User: The target is a tetratricopeptide repeat protein from Pseudomonadota.

Target sequence: MSMIDNFERMLAAGQDSPLLRYSLGLEYGKAGEHARAVEHLRNAVEQDPGYSAAWKQLGGALAETGDAEGAIAAYEKGIEAAENKGDKQAAKEMRVFLKRLQR

Starting nanobody, numbered sequentially like the target: AVQLQASGGGFVQPGGSLRLSCAASGFDFGRGFMGWFRQAPGKEREFVSYIDLGTGNTYYEDSVKGRFTISRDNSKNTVYLQMNSLRAEDTATYYCAAFPVERVDGDDELYQYWGQGTQVTVSS

Predicted structure:
């Protein structure tokens, strides 16, 4: 049974959490199903707006779907979330991605 | 090597209690999930409960809510499942599982590890 299958069963059993949504986002992104990744990652940050790692993955997934404006917005939120937690490395990394999209 | 050792199963009458333990070795988890699944003969493995290793939040399948309690002893790297008000339909092999999130080359990677099962049998 794949990790996606396990996590989908957990979600169907009512176990909706930011971590579960983030994990599905990671696995769908690895599988190339970027629209599915966006769905779950958007839900993760709705549940926990301070989840900087989820914002970063959402930005990446949105860029893969061709939604550059959405990706920019997601990276901006991720930078804010990372800075609020003092995670300077995560903020710096997302700034690089943000600049690539703005050029 | 990473190992998950599940224990604490047994025979119990309906309405009884059991406590399962899952000891992790070969690693220490900071992010991800750890929890329990079960499989009855001829059925697919189903989710029972998990704990978020980072936040400590707990989650339960609807049929076990209010009867089962998952907990973690961080000092022992062990997860427990307290099973109360047991019913015949709880009869299954119970598996401990862990899904850690680790940073590899700047990216998050998700892994899965499974312990060997421990049998729980609820019968009069």

Advisor: All structures here, and every verdict on whether a substitution helps, harms or maintains binding, are computed rather than measured.

User: What happens in the first round, with G106R and D108W in the binder's CDR3?

Advisor: G106 only grazes target K56 and E93, while D108 hydrogen bonds to target Y22 and rests against L26. The pair is predicted to be strongly deleterious, so the starting design remains the baseline. R106 makes a backbone hydrogen bond to target K56, and W108 lies against Y22 without the old hydrogen bond or the L26 contact. Replacing a small acid with a bulky ring may be costly, but the two substitutions cannot be judged separately.

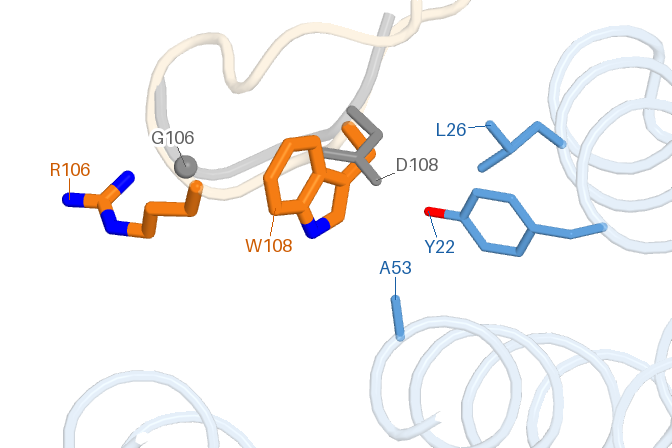
Binder D108W and G106R with target Y22, L26 and A53, showing old side chains in gray, new ones in orange and target residues in blue. Only one of the repeated predictions is pictured each time, with dashes for its possible hydrogen bonds; the text follows the consensus of the predictions, so the two can differ.

User: What about D108N together with L110A?

Advisor: D108 meets target Y22 and L26, and L110, also in CDR3, sits against target M3, F7 and S23. This variant scores far below the baseline. N108 still hydrogen bonds to Y22 and touches target A53, but A110 hardly reaches the surface, and binder D52 loses target L19. Lost hydrophobic contact, lost charge or both could be responsible.

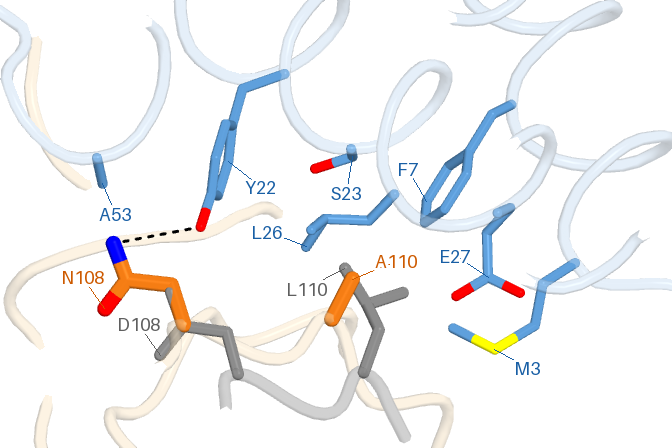
Binder L110A and D108N with target M3, F7, Y22, S23 and L26.

User: And D108V on its own?

Advisor: This removes only the aspartate that engages target Y22 and L26, and it is predicted to be strongly deleterious. Valine touches Y22 without a hydrogen bond, and binder Y50 loses its bond to target S17. The site probably prefers a small polar or charged group to a branched hydrocarbon.

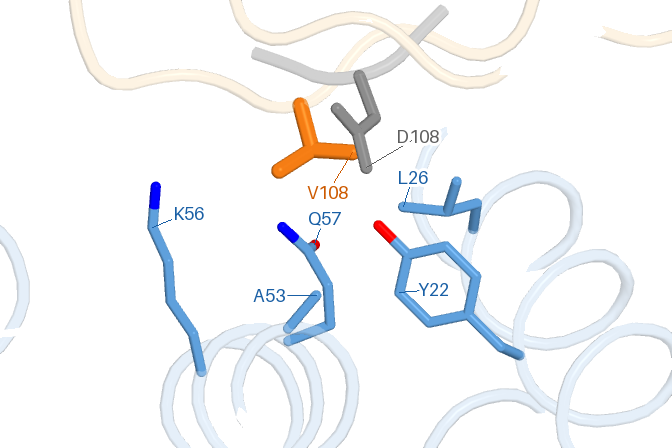
Binder D108V with target Y22, L26, A53, K56 and Q57.

User: How do Y50I and L110W fare?

Advisor: Y50, in CDR2, contacts target M10 and Q15 and hydrogen bonds to S17, while L110 covers target M3, F7 and S23. The combination scores below the baseline. I50 keeps only M10, W110 reaches the same partners as leucine, and the binder shifts, losing contacts with target Q15, S17 and L19. Either the missing tyrosine or the bulk of tryptophan might unsettle the fit.

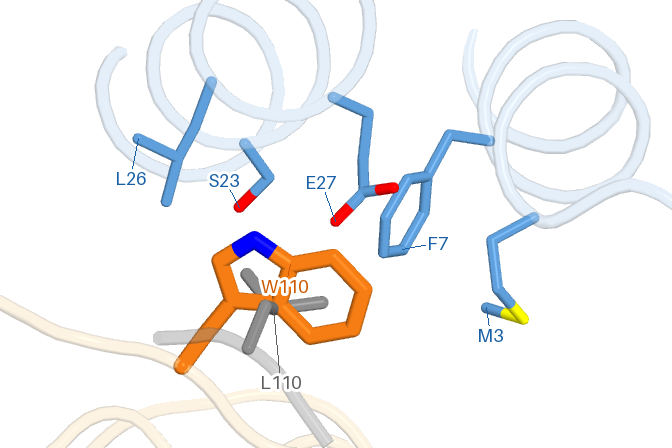
Binder L110W with target M3, F7, S23, L26 and E27.

User: What does L110V do?

Advisor: It shortens the side chain facing target M3, F7 and S23. The substitution is predicted to be beneficial and enters the baseline. Valine retains those partners and adds target L26. Binder R45 and F99 gain contacts with target M1 and N6, respectively, although some contacts with target Q15, S17 and L19 disappear. A compact side chain that branches near the backbone may fit more snugly against these helices.

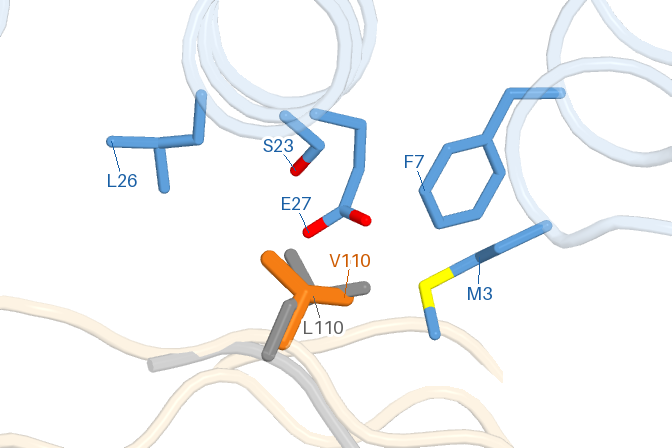
Binder L110V with target M3, F7, S23, L26 and E27.

User: With V110 in place, what about Y59N in CDR2?

Advisor: Y59 leans on Q15 in a target loop. The variant scores below the baseline, so tyrosine stays. N59 hydrogen bonds to the backbone of Q15, and binder F99 picks up target M10. A broad ring may be worth more here than a hydrogen bond that has to compete with water.

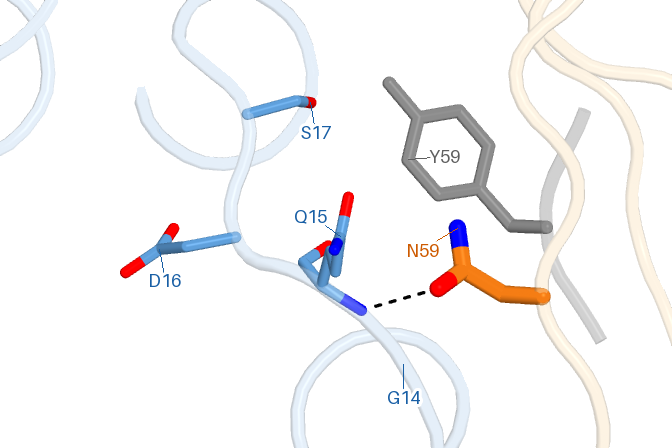
Binder Y59N with target G14, Q15, D16 and S17.

User: How does D52Y compare?

Advisor: D52, in CDR2, makes only glancing contact with target L19. Tyrosine is predicted to be strongly deleterious. Its ring does settle against L19, so the contacts do not explain the result.

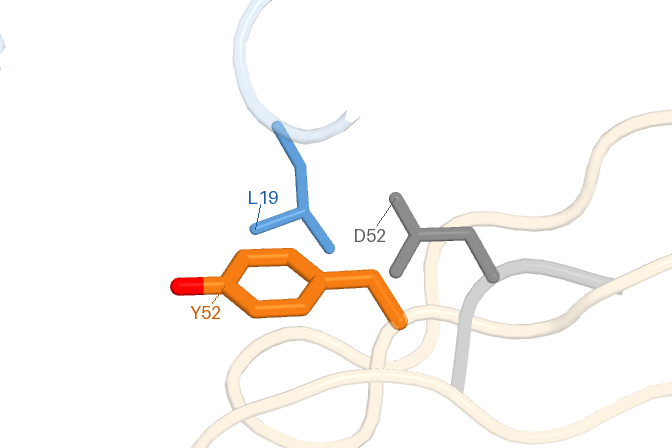
Binder D52Y with target L19.

User: What follows from F99G in CDR3?

Advisor: F99 lies against N6 and F7 on a target helix. The glycine variant scores far below the baseline. G99 has no stable partner, the binder moves, and framework residues F37, R45 and F47 lose target N6, M1 and M10, respectively. The ring probably helps seat the binder, and glycine may also loosen the loop.

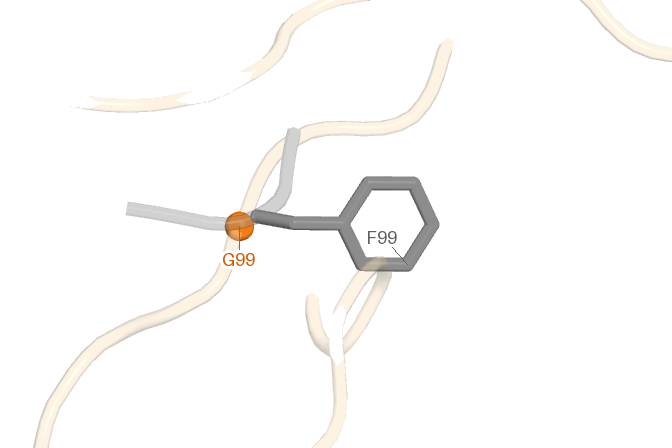
Binder F99G, with the old binder superimposed on the new pose.

User: And Y111F?

Advisor: Y111, in CDR3, just brushes target M3. Removing its hydroxyl is predicted to be neutral, and the baseline keeps tyrosine. F111 is equally peripheral, which suggests that the hydroxyl contributes little to the interface.

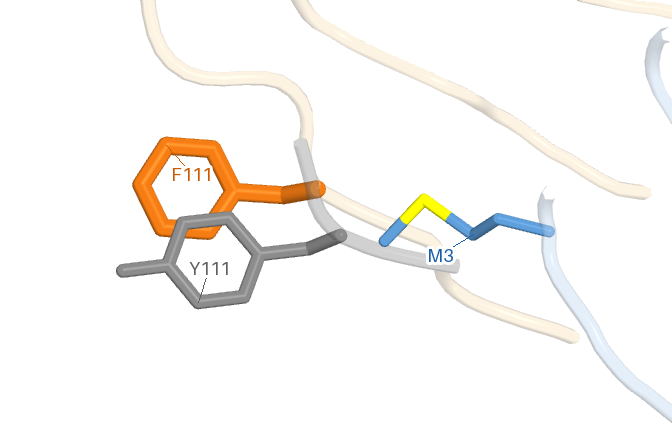
Binder Y111F with target M3.

User: What happens with V110S?

Advisor: V110 nestles among target M3, F7, S23 and L26. Serine is predicted to be deleterious. It trades that packing for a hydrogen bond to target E27, while binder R103 comes near the similarly charged target K56. The new bond apparently does not repay the loss of nonpolar surface.

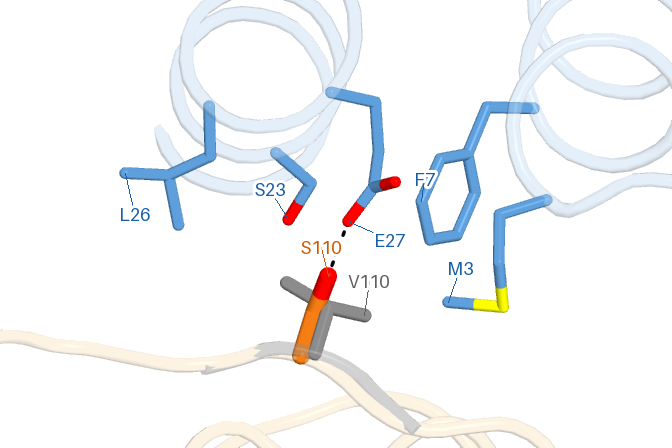
Binder V110S with target M3, F7, S23, L26 and E27.

User: And V110T?

Advisor: The same valine contacts with target M3, F7, S23 and L26 are at stake. This round scores about level with the baseline, which retains valine. Threonine hydrogen bonds to target E27 just as serine does, so that bond cannot explain their difference. Its extra methyl gives it the branched shape of valine, which may be what the site favors.

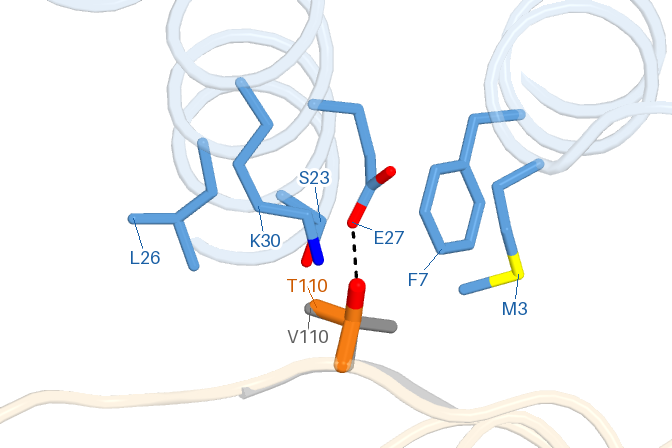
Binder V110T with target M3, F7, S23, L26, E27 and K30.

User: What about D108I with Q112M, both in CDR3?

Advisor: In this baseline D108 rests on target Y22, while Q112 touches target M3 and hydrogen bonds to N6. Together the substitutions are predicted to be strongly deleterious. I108 contacts target Y22 and A53 and makes a backbone hydrogen bond to Y22. M112 meets target S2 and M3 but gives up the N6 bond. Added nonpolar contact seems a poor exchange for the polar groups, though each substitution's share is unknown.

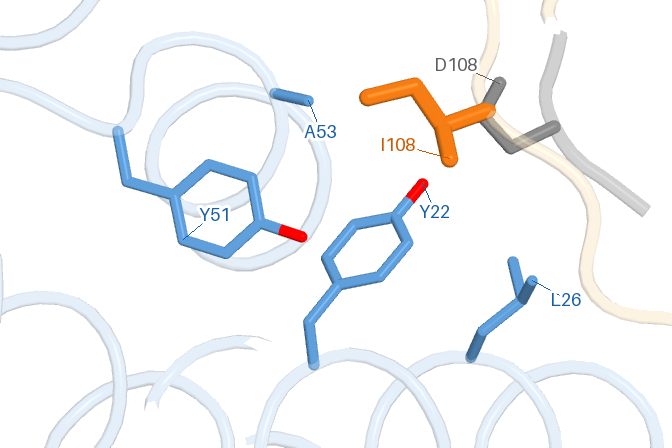
Binder D108I with target Y22, L26, Y51 and A53.

User: How about D108T and Q112I at those positions?

Advisor: Again D108 starts against target Y22, and Q112 against target M3 and N6. The pair scores far below the baseline. T108 holds no lasting contact, and I112 only skims target M3 and F7. The binder shifts, and its D107 loses a salt bridge with target K56. These substitutions may disturb how CDR3 as a whole is presented.

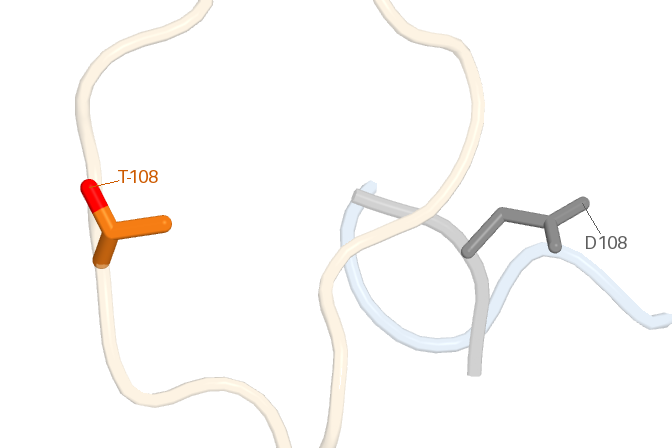
Binder D108T, with the old binder superimposed on the new pose.

User: What do D52E and F99Y do together?

Advisor: D52 scarcely reaches target L19, and F99 sits on target N6 and F7. The pair scores above the baseline, and both are carried forward with V110. E52 hydrogen bonds to target S17 and lies against L19. Y99 keeps the ring's contacts, adds target M3 and hydrogen bonds to N6, while binder V110 lets go of M3. Each substitution preserves the old chemistry and extends its reach, which plausibly helps, but neither can be credited alone.

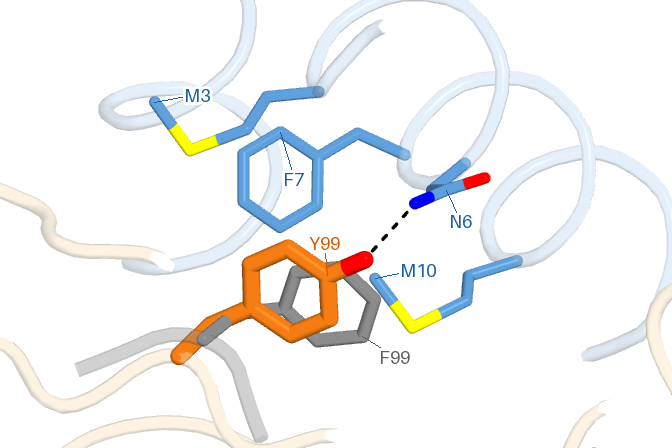
Binder F99Y with target M3, N6, F7 and M10.

User: On that baseline, what is the effect of V101Q?

Advisor: V101, in CDR3, contacts target L19. Glutamine is predicted to be deleterious. It keeps L19 and adds a backbone hydrogen bond to target Y22, but the binder repositions. Its R31 loses a hydrogen bond to target Y51, and its F47 leaves target R9 and A13. The longer polar side chain may fit only at the expense of contacts elsewhere.

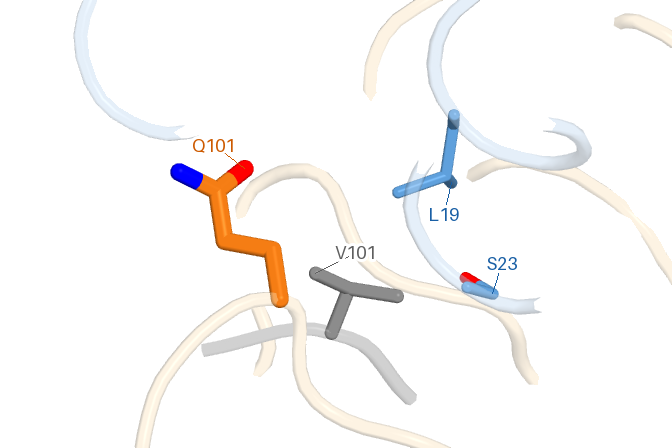
Binder V101Q with target L19 and S23.

User: And E52P combined with D105Y?

Advisor: E52 engages target S17 and L19, whereas D105, in CDR3, lies at the fringe of target K56, Q89 and E93. This variant scores far below the baseline. P52 loses the S17 bond and hardly meets L19, and Y105 finds no consistent partner. Binder Y50 now bonds to S17, but binder R31 and F33 lose target Y51 and L20, respectively. Proline may distort CDR2, and removing an acid near target K56 could also matter.

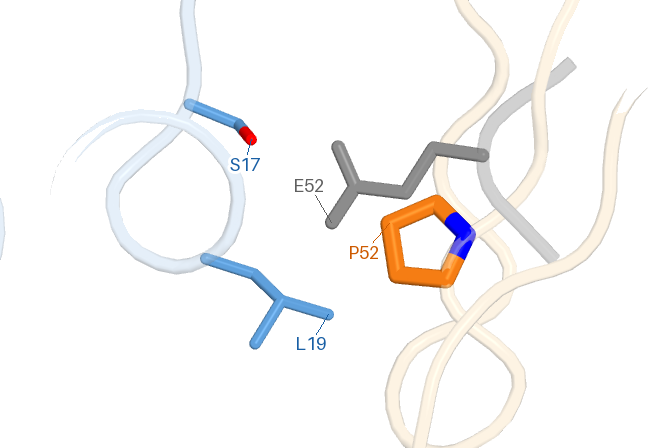
Binder E52P with target S17 and L19.

User: What about R31V in CDR1?

Advisor: R31 hydrogen bonds to Y51 in a target loop. The substitution is predicted to be deleterious. Valine makes no stable contact, and the binder shifts, its F47 leaving target R9 and A13 as its E61 forms a salt bridge with R9. Reaching Y51 likely takes a long polar side chain.

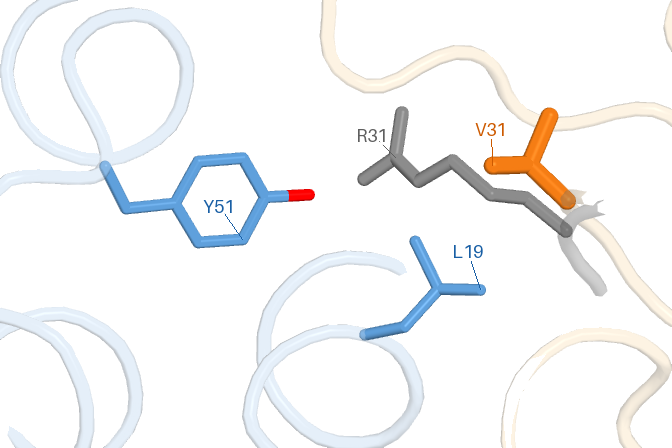
Binder R31V with target L19 and Y51.

User: And G32A next door?

Advisor: G32 lightly touches target L19. Alanine is predicted to be neutral, so the baseline keeps glycine. A32 is just as marginal a contact, although the pose changes. Binder F47, for example, exchanges target R9 and A13 for M1, and such gains and losses may cancel out.

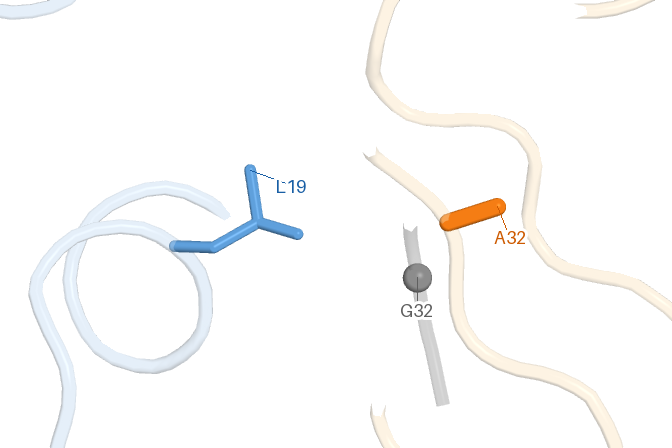
Binder G32A with target L19.

User: Which design is best overall?

Advisor: The one carrying D52E, F99Y and L110V. It scores far above the starting design, and its interface is predicted with confidence.

Its sequence: AVQLQASGGGFVQPGGSLRLSCAASGFDFGRGFMGWFRQAPGKEREFVSYIELGTGNTYYEDSVKGRFTISRDNSKNTVYLQMNSLRAEDTATYYCAAYPVERVDGDDEVYQYWGQGTQVTVSS

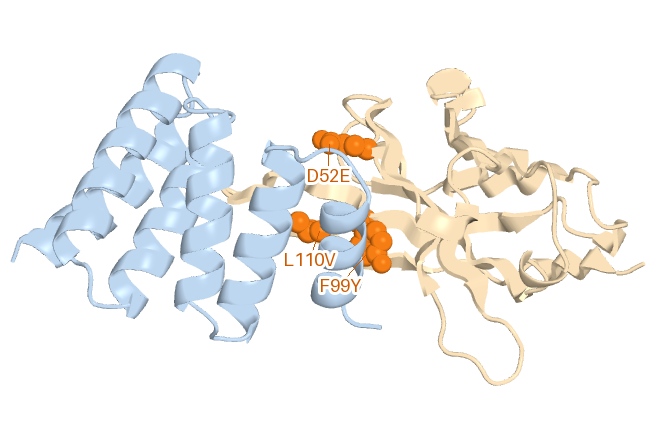
The whole final complex, with the target in pale blue, the binder in pale orange and the side chains that differ from the start as orange spheres.

User: What does this target want from a binder?

Advisor: The predictions favor closely fitted packing on the target's helices, bordered by polar contacts. In CDR3, that means an aromatic ring at binder position 99 against target N6 and F7, and a compact branched residue at 110 against target F7, S23 and L26, with threonine scoring about as well as valine. They also favor aspartate at 108, beside target Y22, Y51 and A53. Every variant replacing it scores far lower, though only D108V tests that position alone.

Around this center, the predictions favor binder R31 reaching target Y51, V101 on target L19 and Y59 on the target's Q15 loop. Glutamate at 52 appears to suit target S17 and L19, although its benefit is seen only together with F99Y. The best model also places binder F33 on target F7, M10, L19 and L20, bonds binder Q112 to target N6, and has salt bridges from binder R103, D107 and E109 to target D87, K56 and K30, respectively.

The predictions argue against tyrosine at binder position 52, glycine at 99, hydrophobic residues at 108 and serine at 110. They also warn against counting on a new hydrogen bond alone, since Y59N, V101Q and V110S each gain one and still score below their baselines.